# Designing a minibinder for a Chitinibacteraceae PEP-CTERM sorting domain-containing protein

Target sequence: MKLLKKLVSASFLLTAFVSAQAAVYDFGSLSTLKTISANVNPGDVNDTFAFSLGQQSNVTGAAVSVLFANPFNPSVPLLNLSNGKVELFRADNSFVNSFTFDNKAQAGTAFNGLAAGSYFFKVTGKADGAFGGSYTLSSAAVTAPVPEPETYALMGMGLVGLLAARRRKAQQAA

Starting binder sequence: QGIFTEEQLEKFRQLIEMFKNDKNRKYYISNLEKFFEEAPKIKGKPFSKEDEELYEEILEAAQ

This is the structural model for those sequences.
């Protein structure tokens, strides 16, 4: 049955064929935490996520990709994104900073002291799963008169501190 | 005794949810539909009740 399994695998890959894509998303003002999950066709990824700031802000960006195994052929996943990268640009295309991400843990960074204006994240990578790839990008802005480190500690430094604070409030409310 | 474990079925439900909210949902769901259509042939056995229920969810998501 090796030939049948190979033919089914090859046929399955053919049905998943799609050219590279570039999607455009909009986070808007980032007044609250924004999260977009994106599915991408097999091939190169070059997606953009626009946002705007009404005043000087500290912005967090966080991303993670999906590895979804093929239960019949683990050497070729159904979803995978290799070389995931998030770059931040101003509307004039000037580069701010970047971070890489993968499927193991949420990765991210803070972009501090951003002036009011228009921006976009660019997400690049290679969707090399049989169905392509998938990832999630999250972002929030903390609007602060410069500087206010305490404000972004809860929003920009990680989910662990926020989750700990929620646990204490739940315990006190009981 | 199905083709997929309960854990695998739950992962596929999460995958359906990811795909059905996408503007290109018909493309992604059709890939999953074709994968499930071939699964009995690959494994040499029919769908269990639980496998069929998930396959029906896929077909419903495909619209």
């Amino acid at each position: 049955m090796k030939l049948l399994k190979k033919l089914v695998s090859a046929s399955f890959l053919l049905t998943a064929f799609v050219s590279a894509q570039a999607a455009v998303y909009d986070f808007g003002s980032l007044s609250t935490l924004k999260t977009i999950s994106a599915n991408v066709n097999p091939g190169d990824v070059n997606d953009t996520f626009a946002f705007s700031l009404g005043q000087q802000s500290n912005v967090t960006g966080a991303a993670v990709s999906v590895l979804f195994a093929n239960p019949f052929n683990p050497s070729v996943p159904l979803l995978n994104l290799s070389n995931g990268k998030v770059e931040l640009f101003r509307a004039d295309n000037s580069f701010v900073n970047s971070f890489t991400f993968d499927n193991k843990a949420q990765a991210g960074t803070a972009f501090n002291g951003l002036a009011a204006g228009s921006y976009f994240f660019k997400v690049t990578g290679k969707a090399d799963g049989a169905f392509g790839g998938s990832y999630t990008l999250s972002s929030a802005a903390v609007t602060a008169p410069v500087p206010e480190p305490e404000t972004y500690a809860l929003m920009g430094m990680g989910l662990v501190g926020l989750l700990a604070a929620r646990r204490r409030k739940a315990q006190q409310a009981a | 005794q199905g083709i997929f474990t309960e854990e695998q079925l739950e992962k596929f439900r999460q995958l359906i949810e990811m795909f059905k909210n996408d503007k290109n949902r018909k493309y992604y769901i059709s890939n999953l539909e074709k994968f499930f259509e071939e699964a009995p042939k690959i494994k040499g056995k029919p769908f269990s009740k639980e496998d069929e229920e998930l396959y029906e969810e896929i077909l419903e998501a495909a619209q």

All structures and binding changes described here are computed predictions, not laboratory measurements.

## Design 1

Gln8, in the binder's first helix, only grazes the target's Pro71. What does Gln8Glu do?

Prediction: The substitution is tolerated, with essentially no change, and the starting binder remains the best design so far. Glu8 rests against Pro71. Glutamate is close to glutamine in shape, and proline offers its charge no partner, which may explain the indifference.

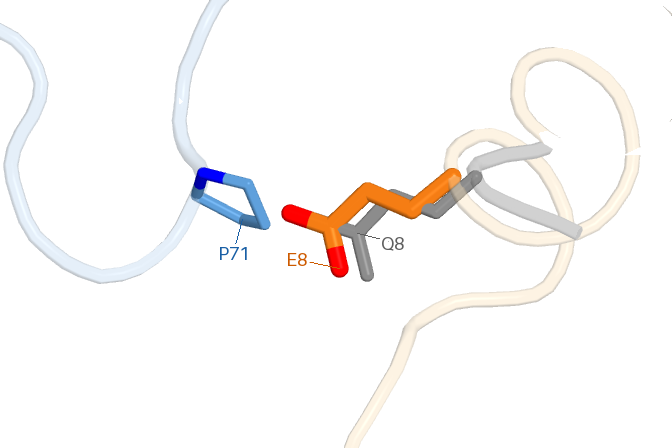
Gln8Glu beside the target's Pro71, with the old side chain gray, the new one orange and target residues blue. Each close-up shows one of several predicted models, with close polar atoms joined by dashes; the text goes by what most predictions agree on, which may be fewer bonds.

## Design 2

Ala39, in the binder's second helix, lies against the target's Phe72. How does Ala39Met fare?

Prediction: It comes out far behind, with no reliable bound arrangement. Methionine often suits aromatic neighbors, but alanine already reaches this ring, so a longer side chain probably has no room.

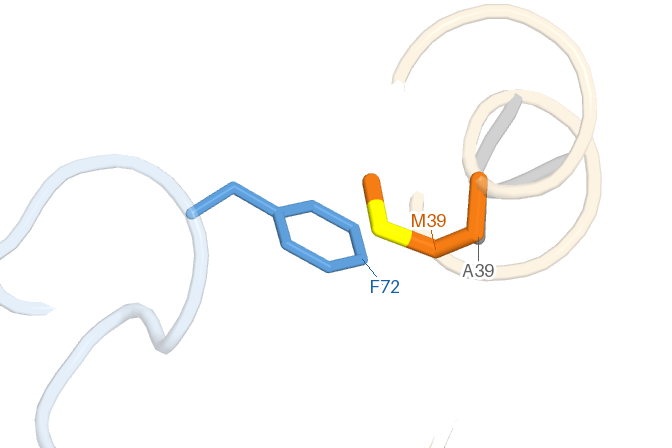
Ala39Met and the target's Phe72.

## Design 3

In the binder's second helix, Leu32 brushes the target's Phe131 and Lys43 leans on its Phe72. What follows from Leu32Tyr with Lys43Leu?

Prediction: The modelled interface deteriorates sharply, and the binder cannot be placed with confidence. Tyrosine may crowd Phe131, or branched leucine may fit poorly beside Phe72; their effects cannot be separated.

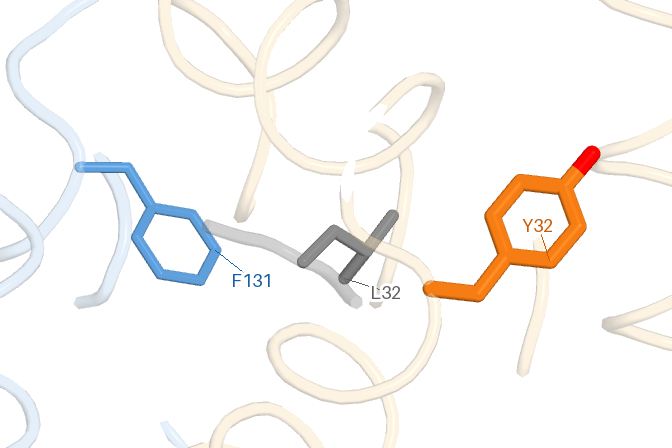
Leu32Tyr and the target's Phe131.

## Design 4

Leu15, in the binder's first helix, contacts the target's Phe68 and Leu79. Tyr28, in the second, lies against the target's Asn39 and Val40 and hydrogen-bonds to the backbone from Asn39 to Asn41 and to the Asn41 side chain. What happens with Leu15Phe and Tyr28Thr?

Prediction: Predicted binding is much weaker, and no convincing complex forms. Threonine keeps a hydroxyl but is probably too short to replace tyrosine. Added bulk at position 15 could also contribute.

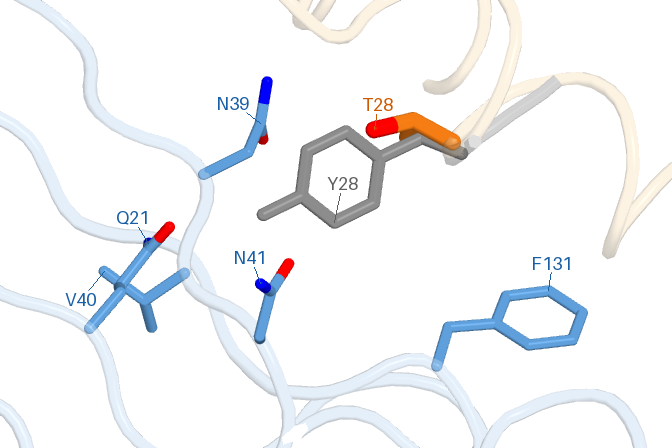
Tyr28Thr with the target's Asn39, Val40, Asn41 and Phe131.

## Design 5

What does Tyr28Ile do alone, at this same contact with the target's Asn39, Val40 and Asn41?

Prediction: It is predicted to be severely damaging. Ile28 loses those contacts and merely skims the target's Phe131. The binder shifts, bringing its Tyr27 onto the target's Pro42 and Phe131 and taking its Phe35 off the target's Leu78. Hydrophobicity alone seems insufficient at position 28, where a ring supplies reach and a flat surface.

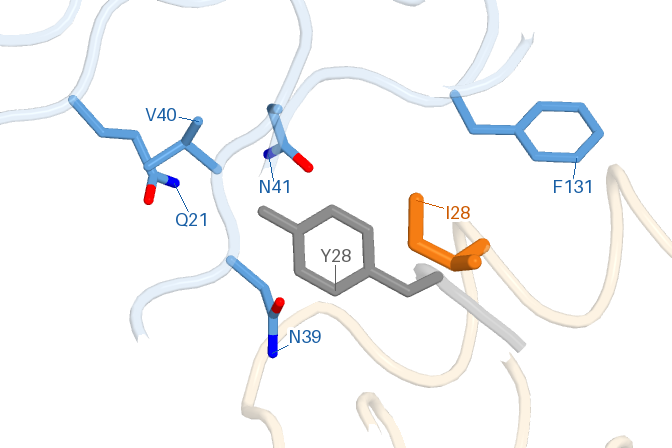
Tyr28Ile with the target's Asn39, Val40, Asn41 and Phe131.

## Design 6

The binder's Lys11, in the first helix, touches the target's Phe68. In the second helix, Lys34 has no lasting contact and Ile42 meets the target's Phe72. How do Lys11Ile, Lys34Thr and Ile42Trp perform?

Prediction: They fall far behind, leaving the binder's placement uncertain. Tryptophan may be too large beside Phe72, and isoleucine and threonine both favor helices less than lysine does.

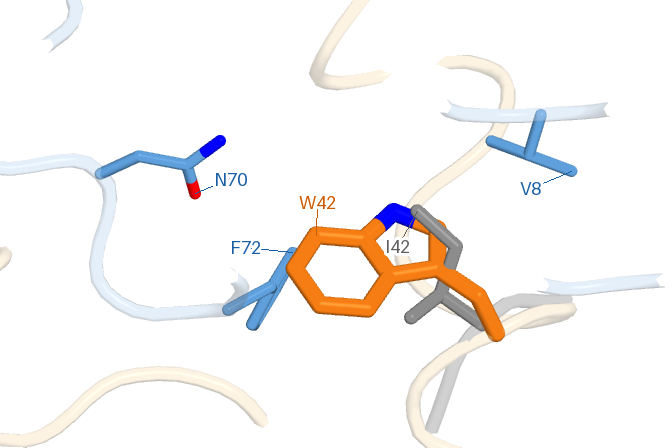
Ile42Trp with the target's Asn70 and Phe72.

## Design 7

Asp22, in the loop between the binder's helices, touches the target's Asn39. Binder Tyr27 grazes the target's Asn41 and Pro42, and binder Lys43 meets Phe72. What comes of Asp22Leu, Tyr27Phe and Lys43Arg?

Prediction: The combination is predicted to be very damaging and yields no dependable complex. Removing polar groups near the target's asparagines is one possible cause, though the larger arginine could matter too.

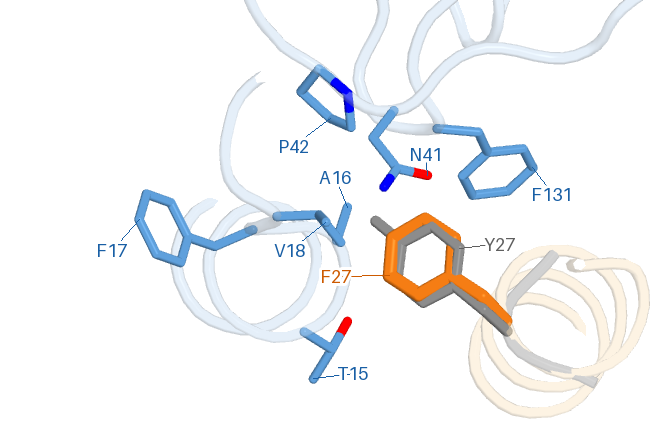
Tyr27Phe with the target's Asn41, Pro42 and Phe131.

## Design 8

Ile42 and Lys43, at the end of the binder's second helix, both contact the target's Phe72. What is the effect of Ile42Glu with Lys43Ser?

Prediction: The modelled interface improves, making this the best design so far, and both substitutions are carried forward. Both new residues still touch Phe72. The binder's Asn24 gains a hydrogen bond to the target's Asn41, while binder Phe12 and Leu15 lose target Pro71 and Leu79, respectively. Less bulk around Phe72 may let the binder settle differently, but the contacts do not clearly explain the gain.

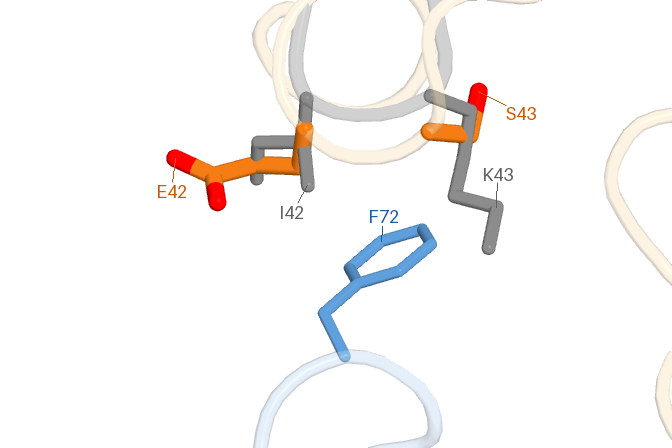
Ile42Glu and Lys43Ser with the target's Phe72.

## Design 9

Phe12, in the binder's first helix, rests on the target's Phe68, while binder Leu32 just reaches Phe131. How do Phe12Ile and Leu32Met compare with the best design so far?

Prediction: Predicted binding is weaker. Ile12 keeps Phe68, Met32 settles against Phe131, and binder Leu15 regains Leu79. However, the binder moves, losing the backbone hydrogen bond from its Met18 to the target's Asn39 and the contact of its Phe35 with Asn70. These losses seem to outweigh the added packing.

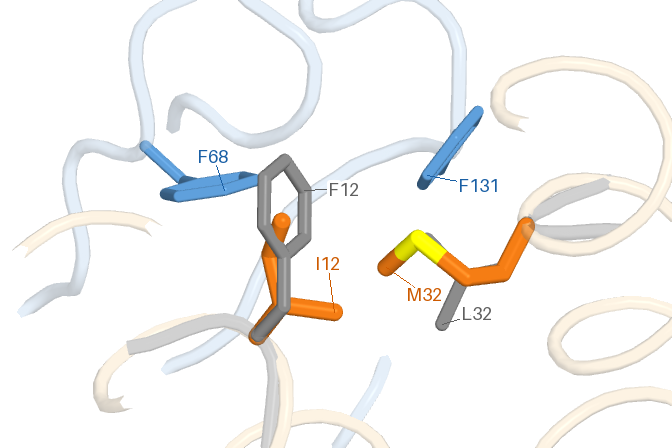
Phe12Ile and Leu32Met with the target's Phe68 and Phe131.

## Design 10

Phe4, in the binder's opening loop, covers the target's Pro71 and Phe72. Binder Asn24, between the helices, hydrogen-bonds to the target's Asn41. What do Phe4Met and Asn24Ser do?

Prediction: The pair comes out well behind. Met4 keeps both neighbors, but Ser24 has no stable contact, probably being too short. The binder shifts: its first helix gains hydrophobic contacts while its Asp22 leaves the target's Asn39. Losing either the polar contacts or the ring could be responsible.

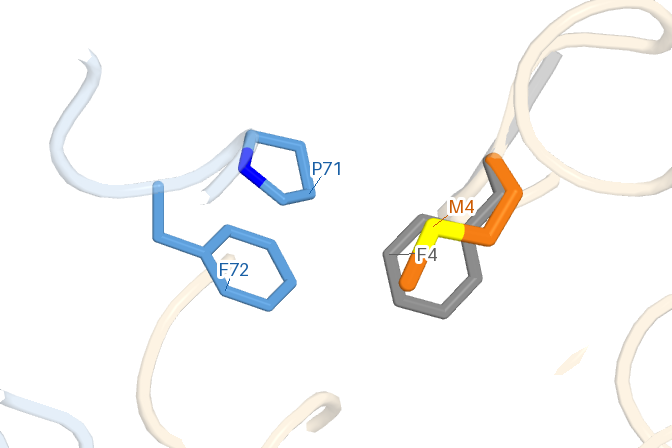
Phe4Met with the target's Pro71 and Phe72.

## Design 11

The binder's Ile3, in the opening loop, and Glu42, in the second helix, both touch the target's Phe72. What results from Ile3Trp with Glu42Val?

Prediction: The modelled interface deteriorates greatly, with no trustworthy placement. Tryptophan may overfill the space around Phe72, and valine may undo whatever glutamate contributes.

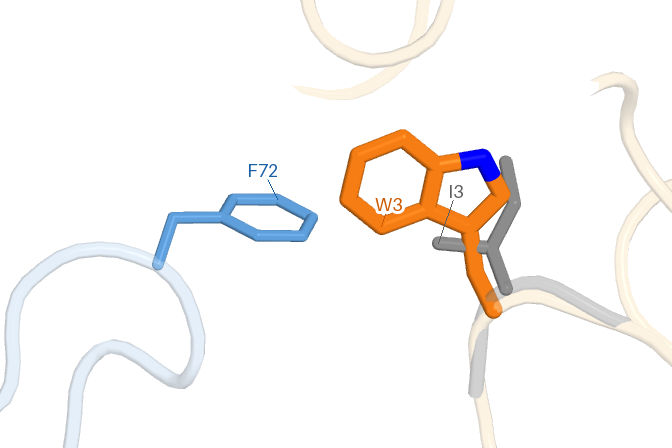
Ile3Trp and the target's Phe72.

## Design 12

Binder Lys11 contacts the target's Phe68; Phe19, also in the first helix, contacts the target's Asn39, Leu79 and Phe131. Binder Tyr28 lies along the target's Asn39 to Asn41. How do Lys11Met, Phe19Met and Tyr28Arg fare?

Prediction: Predicted binding is far weaker. Met11 keeps Phe68, Met19 keeps only Phe131, and Arg28 turns to hydrogen-bond with the Phe131 backbone. The binder shifts, gaining some hydrophobic contacts, but its Asp22 and Asn24 lose the target's Asn39 and Asn41. Flexible chains apparently cannot hold this region as the rings do.

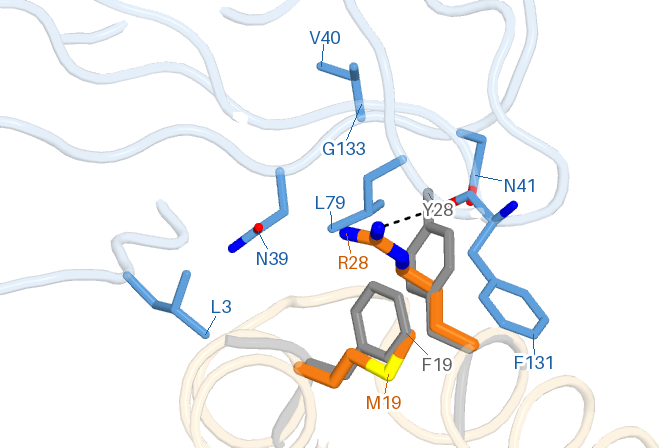
Tyr28Arg and Phe19Met with the target's Asn39, Val40, Asn41, Leu79 and Phe131.

## Design 13

Asn31, in the binder's second helix, sits against the target's Phe131. What does Asn31Gln change?

Prediction: It is predicted to be advantageous and is carried forward in the new best design so far. Gln31 still contacts Phe131, and the binder's Tyr27 now lies against the target's Asn41. The extra methylene may fit the ring better, and glutamine also favors helices more than asparagine does.

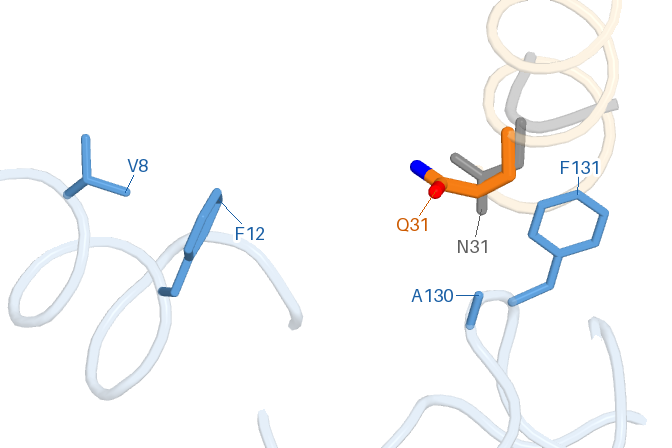
Asn31Gln with the target's Ala130 and Phe131.

## Design 14

Binder Phe4 covers the target's Pro71 and Phe72, binder Leu32 grazes Phe131, and binder Ala39 meets Phe72. What happens with Phe4Arg, Leu32Met and Ala39Lys?

Prediction: The design lands far behind, without a credible complex. Long, charged side chains probably suit the nonpolar Pro71 and Phe72 poorly, and lysine enlarges position 39, as methionine did in design 2.

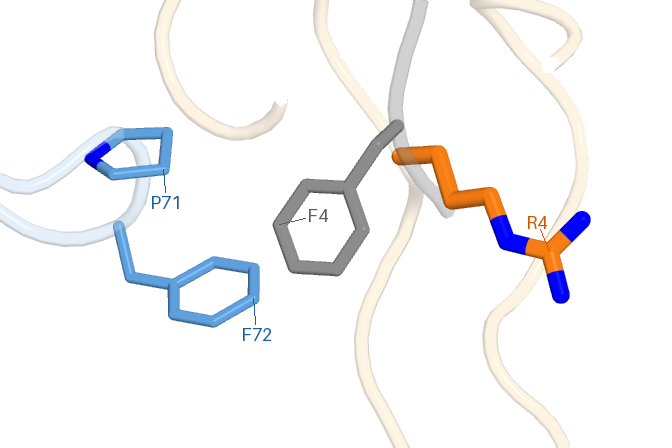
Phe4Arg with the target's Pro71 and Phe72.

## Design 15

In the binder's second helix, Tyr28 packs and hydrogen-bonds along the target's Asn39 to Asn41, and Glu33 has no regular contact. Phe35 sits among the target's Asn70, Pro71, Phe72, Leu78 and Phe131. What do Tyr28Phe, Glu33Gln and Phe35Tyr do together?

Prediction: Predicted binding is stronger, and all three substitutions pass into the best design so far. Phe28 still lies on Asn39 and Val40, without the hydrogen bonds, and Gln33 stays off the interface. Tyr35 gives up Pro71 but keeps its other neighbors and hydrogen-bonds to Asn70. The binder's Tyr27 gains a hydrogen bond to the Phe131 backbone, its Gln8 meets Pro71, and its Phe12 reaches Leu78.

Position 28 thus seems to need its ring more than its hydroxyl. The new hydrogen bonds plausibly help, though no single substitution can be credited.

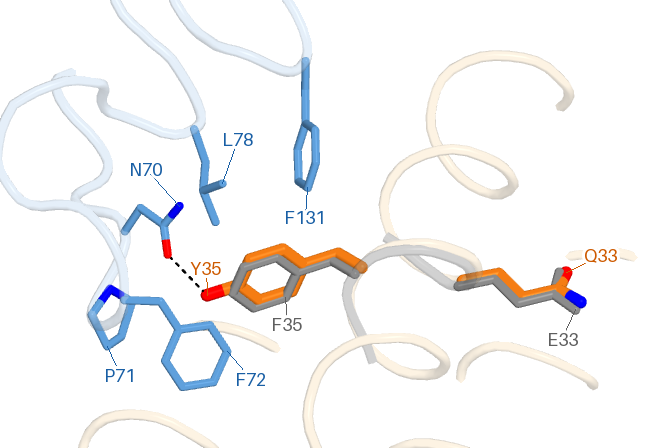
Phe35Tyr and Glu33Gln, shown with the target's Asn70, Pro71, Phe72, Leu78 and Phe131.

## Design 16

Binder Tyr35 hydrogen-bonds to the target's Asn70 and nestles against its Phe72, Leu78 and Phe131. How does Tyr35Asn perform?

Prediction: It is predicted to be highly damaging, and the binder has no well-defined position. Asparagine can form hydrogen bonds, but it probably leaves this largely hydrophobic site unfilled.

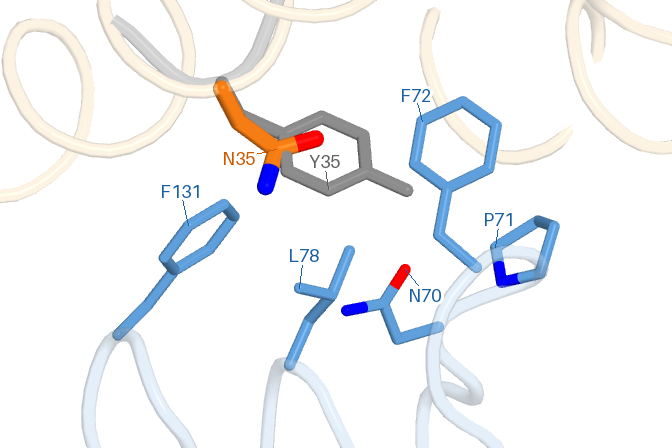
Tyr35Asn with the target's Asn70, Pro71, Phe72, Leu78 and Phe131.

## Design 17

With binder Tyr35 bonded to the target's Asn70 and binder Ser43 touching Phe72, what is the effect of Tyr35Phe and Ser43Asn?

Prediction: The modelled interface deteriorates markedly. Phe35 regains Pro71 but cannot make the hydrogen bond, and Asn43 still touches Phe72. The binder's Glu42 loses Phe72, and its Phe12 trades Leu78 for Pro71. The result fits a useful hydroxyl at position 35, but the larger residue at 43 could also be responsible.

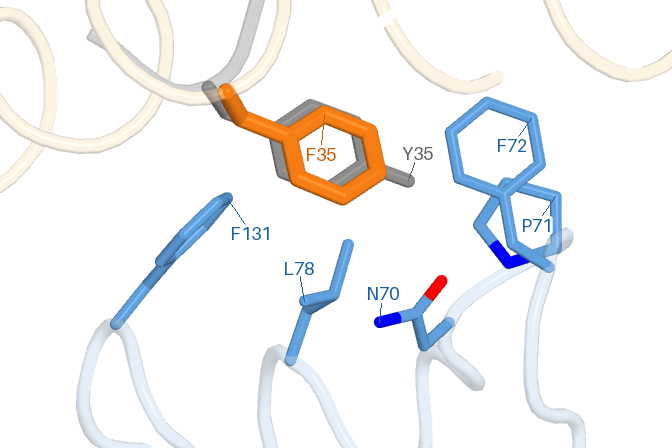
Tyr35Phe with the target's Asn70, Pro71, Phe72, Leu78 and Phe131.

## Design 18

Binder Tyr27 lies on the target's Asn41 and Pro42 and hydrogen-bonds to the Phe131 backbone. Binder Phe28 contacts the target's Asn39 and Val40, and binder Gln31 contacts Phe131. What follows from Tyr27Phe, Phe28Leu and Gln31Glu?

Prediction: They come out far behind. Phe27 loses the hydrogen bond and only brushes Asn41, while Leu28 makes glancing contact with Asn39 and Phe131. Glu31 stays on Phe131, but the binder's Met18 loses its backbone hydrogen bond to Asn39. The missing hydroxyl and ring probably loosen this side of the interface.

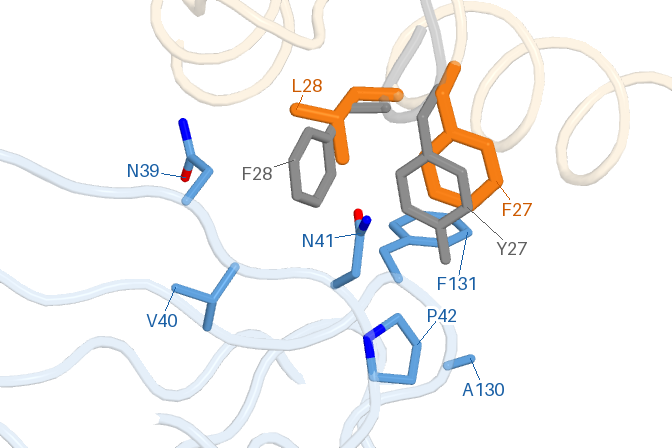
Tyr27Phe and Phe28Leu with the target's Asn39, Val40, Asn41, Pro42 and Phe131.

## Design 19

Binder Lys11 touches the target's Phe68, binder Tyr27 bridges Asn41, Pro42 and the Phe131 backbone, and binder Ala39 meets Phe72. How do Lys11Tyr, Tyr27His and Ala39Phe fare?

Prediction: Predicted binding is much weaker, and no bound arrangement is reliable. Crowding at position 39 is again a likely cause, although histidine may also be too short to make tyrosine's hydrogen bond.

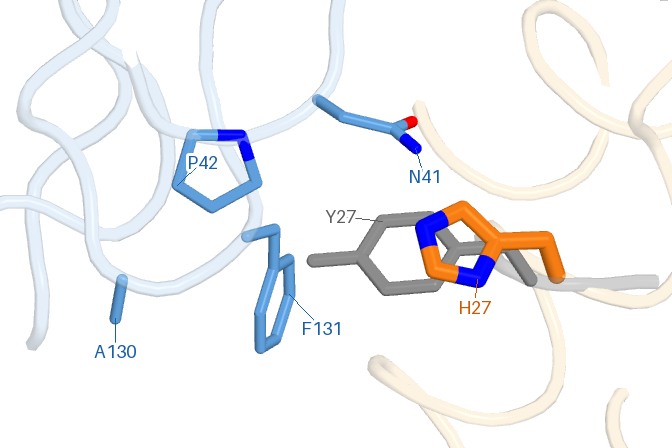
Tyr27His with the target's Asn41, Pro42, Ala130 and Phe131.

## The final design

Design 15 is the best overall. It carries Tyr28Phe, Asn31Gln, Glu33Gln, Phe35Tyr, Ile42Glu and Lys43Ser, has a confidently modelled interface, and comes out far ahead of the starting binder in the prediction.

Final sequence: QGIFTEEQLEKFRQLIEMFKNDKNRKYFISQLQKYFEEAPKESGKPFSKEDEELYEEILEAAQ

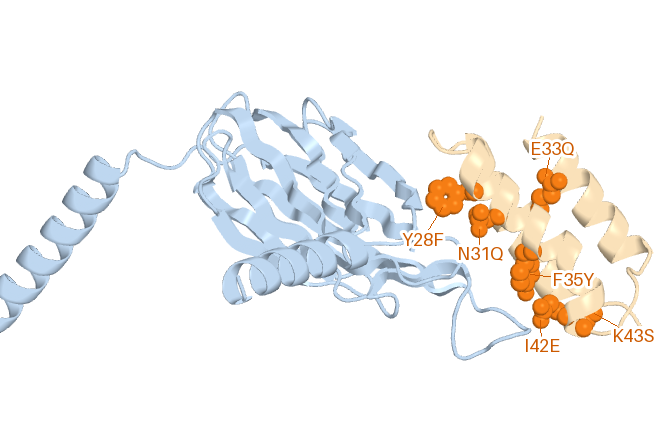
The final complex, with the target pale blue, the binder pale orange and the side chains that differ from the start as orange spheres.

## What this target wants from a binder

The predictions favor aromatic rings at binder positions 28 and 35. Phenylalanine or tyrosine at 28 lies on the target's Asn39 and Val40. Tyrosine at 35 fills the space among Phe72, Leu78 and Phe131 while hydrogen-bonding to Asn70. A lone substitution removing either ring is predicted to be very damaging.

Beside the target's Phe131, the predictions favor glutamine over asparagine at binder position 31. Around the target's Phe72, they favor alanine at 39 and the pairing of glutamate at 42 with serine at 43.

Other preferences are less certain because they rest on combined substitutions. The binder's Ile3, Phe4, Phe12, Leu15 and Phe19 provide nonpolar cover for the target's Phe68, Pro71, Phe72, Leu78 and Leu79. Binder Asp22 and the Met18 backbone hydrogen-bond to the target's Asn39, binder Asn24 to Asn41, and binder Tyr27 to the Phe131 backbone.

The predictions argue against enlarging position 39, replacing the rings at 28 and 35 with nonaromatic side chains and, more tentatively, adding bulk around the target's Phe72 or trading these polar contacts for extra hydrophobic packing.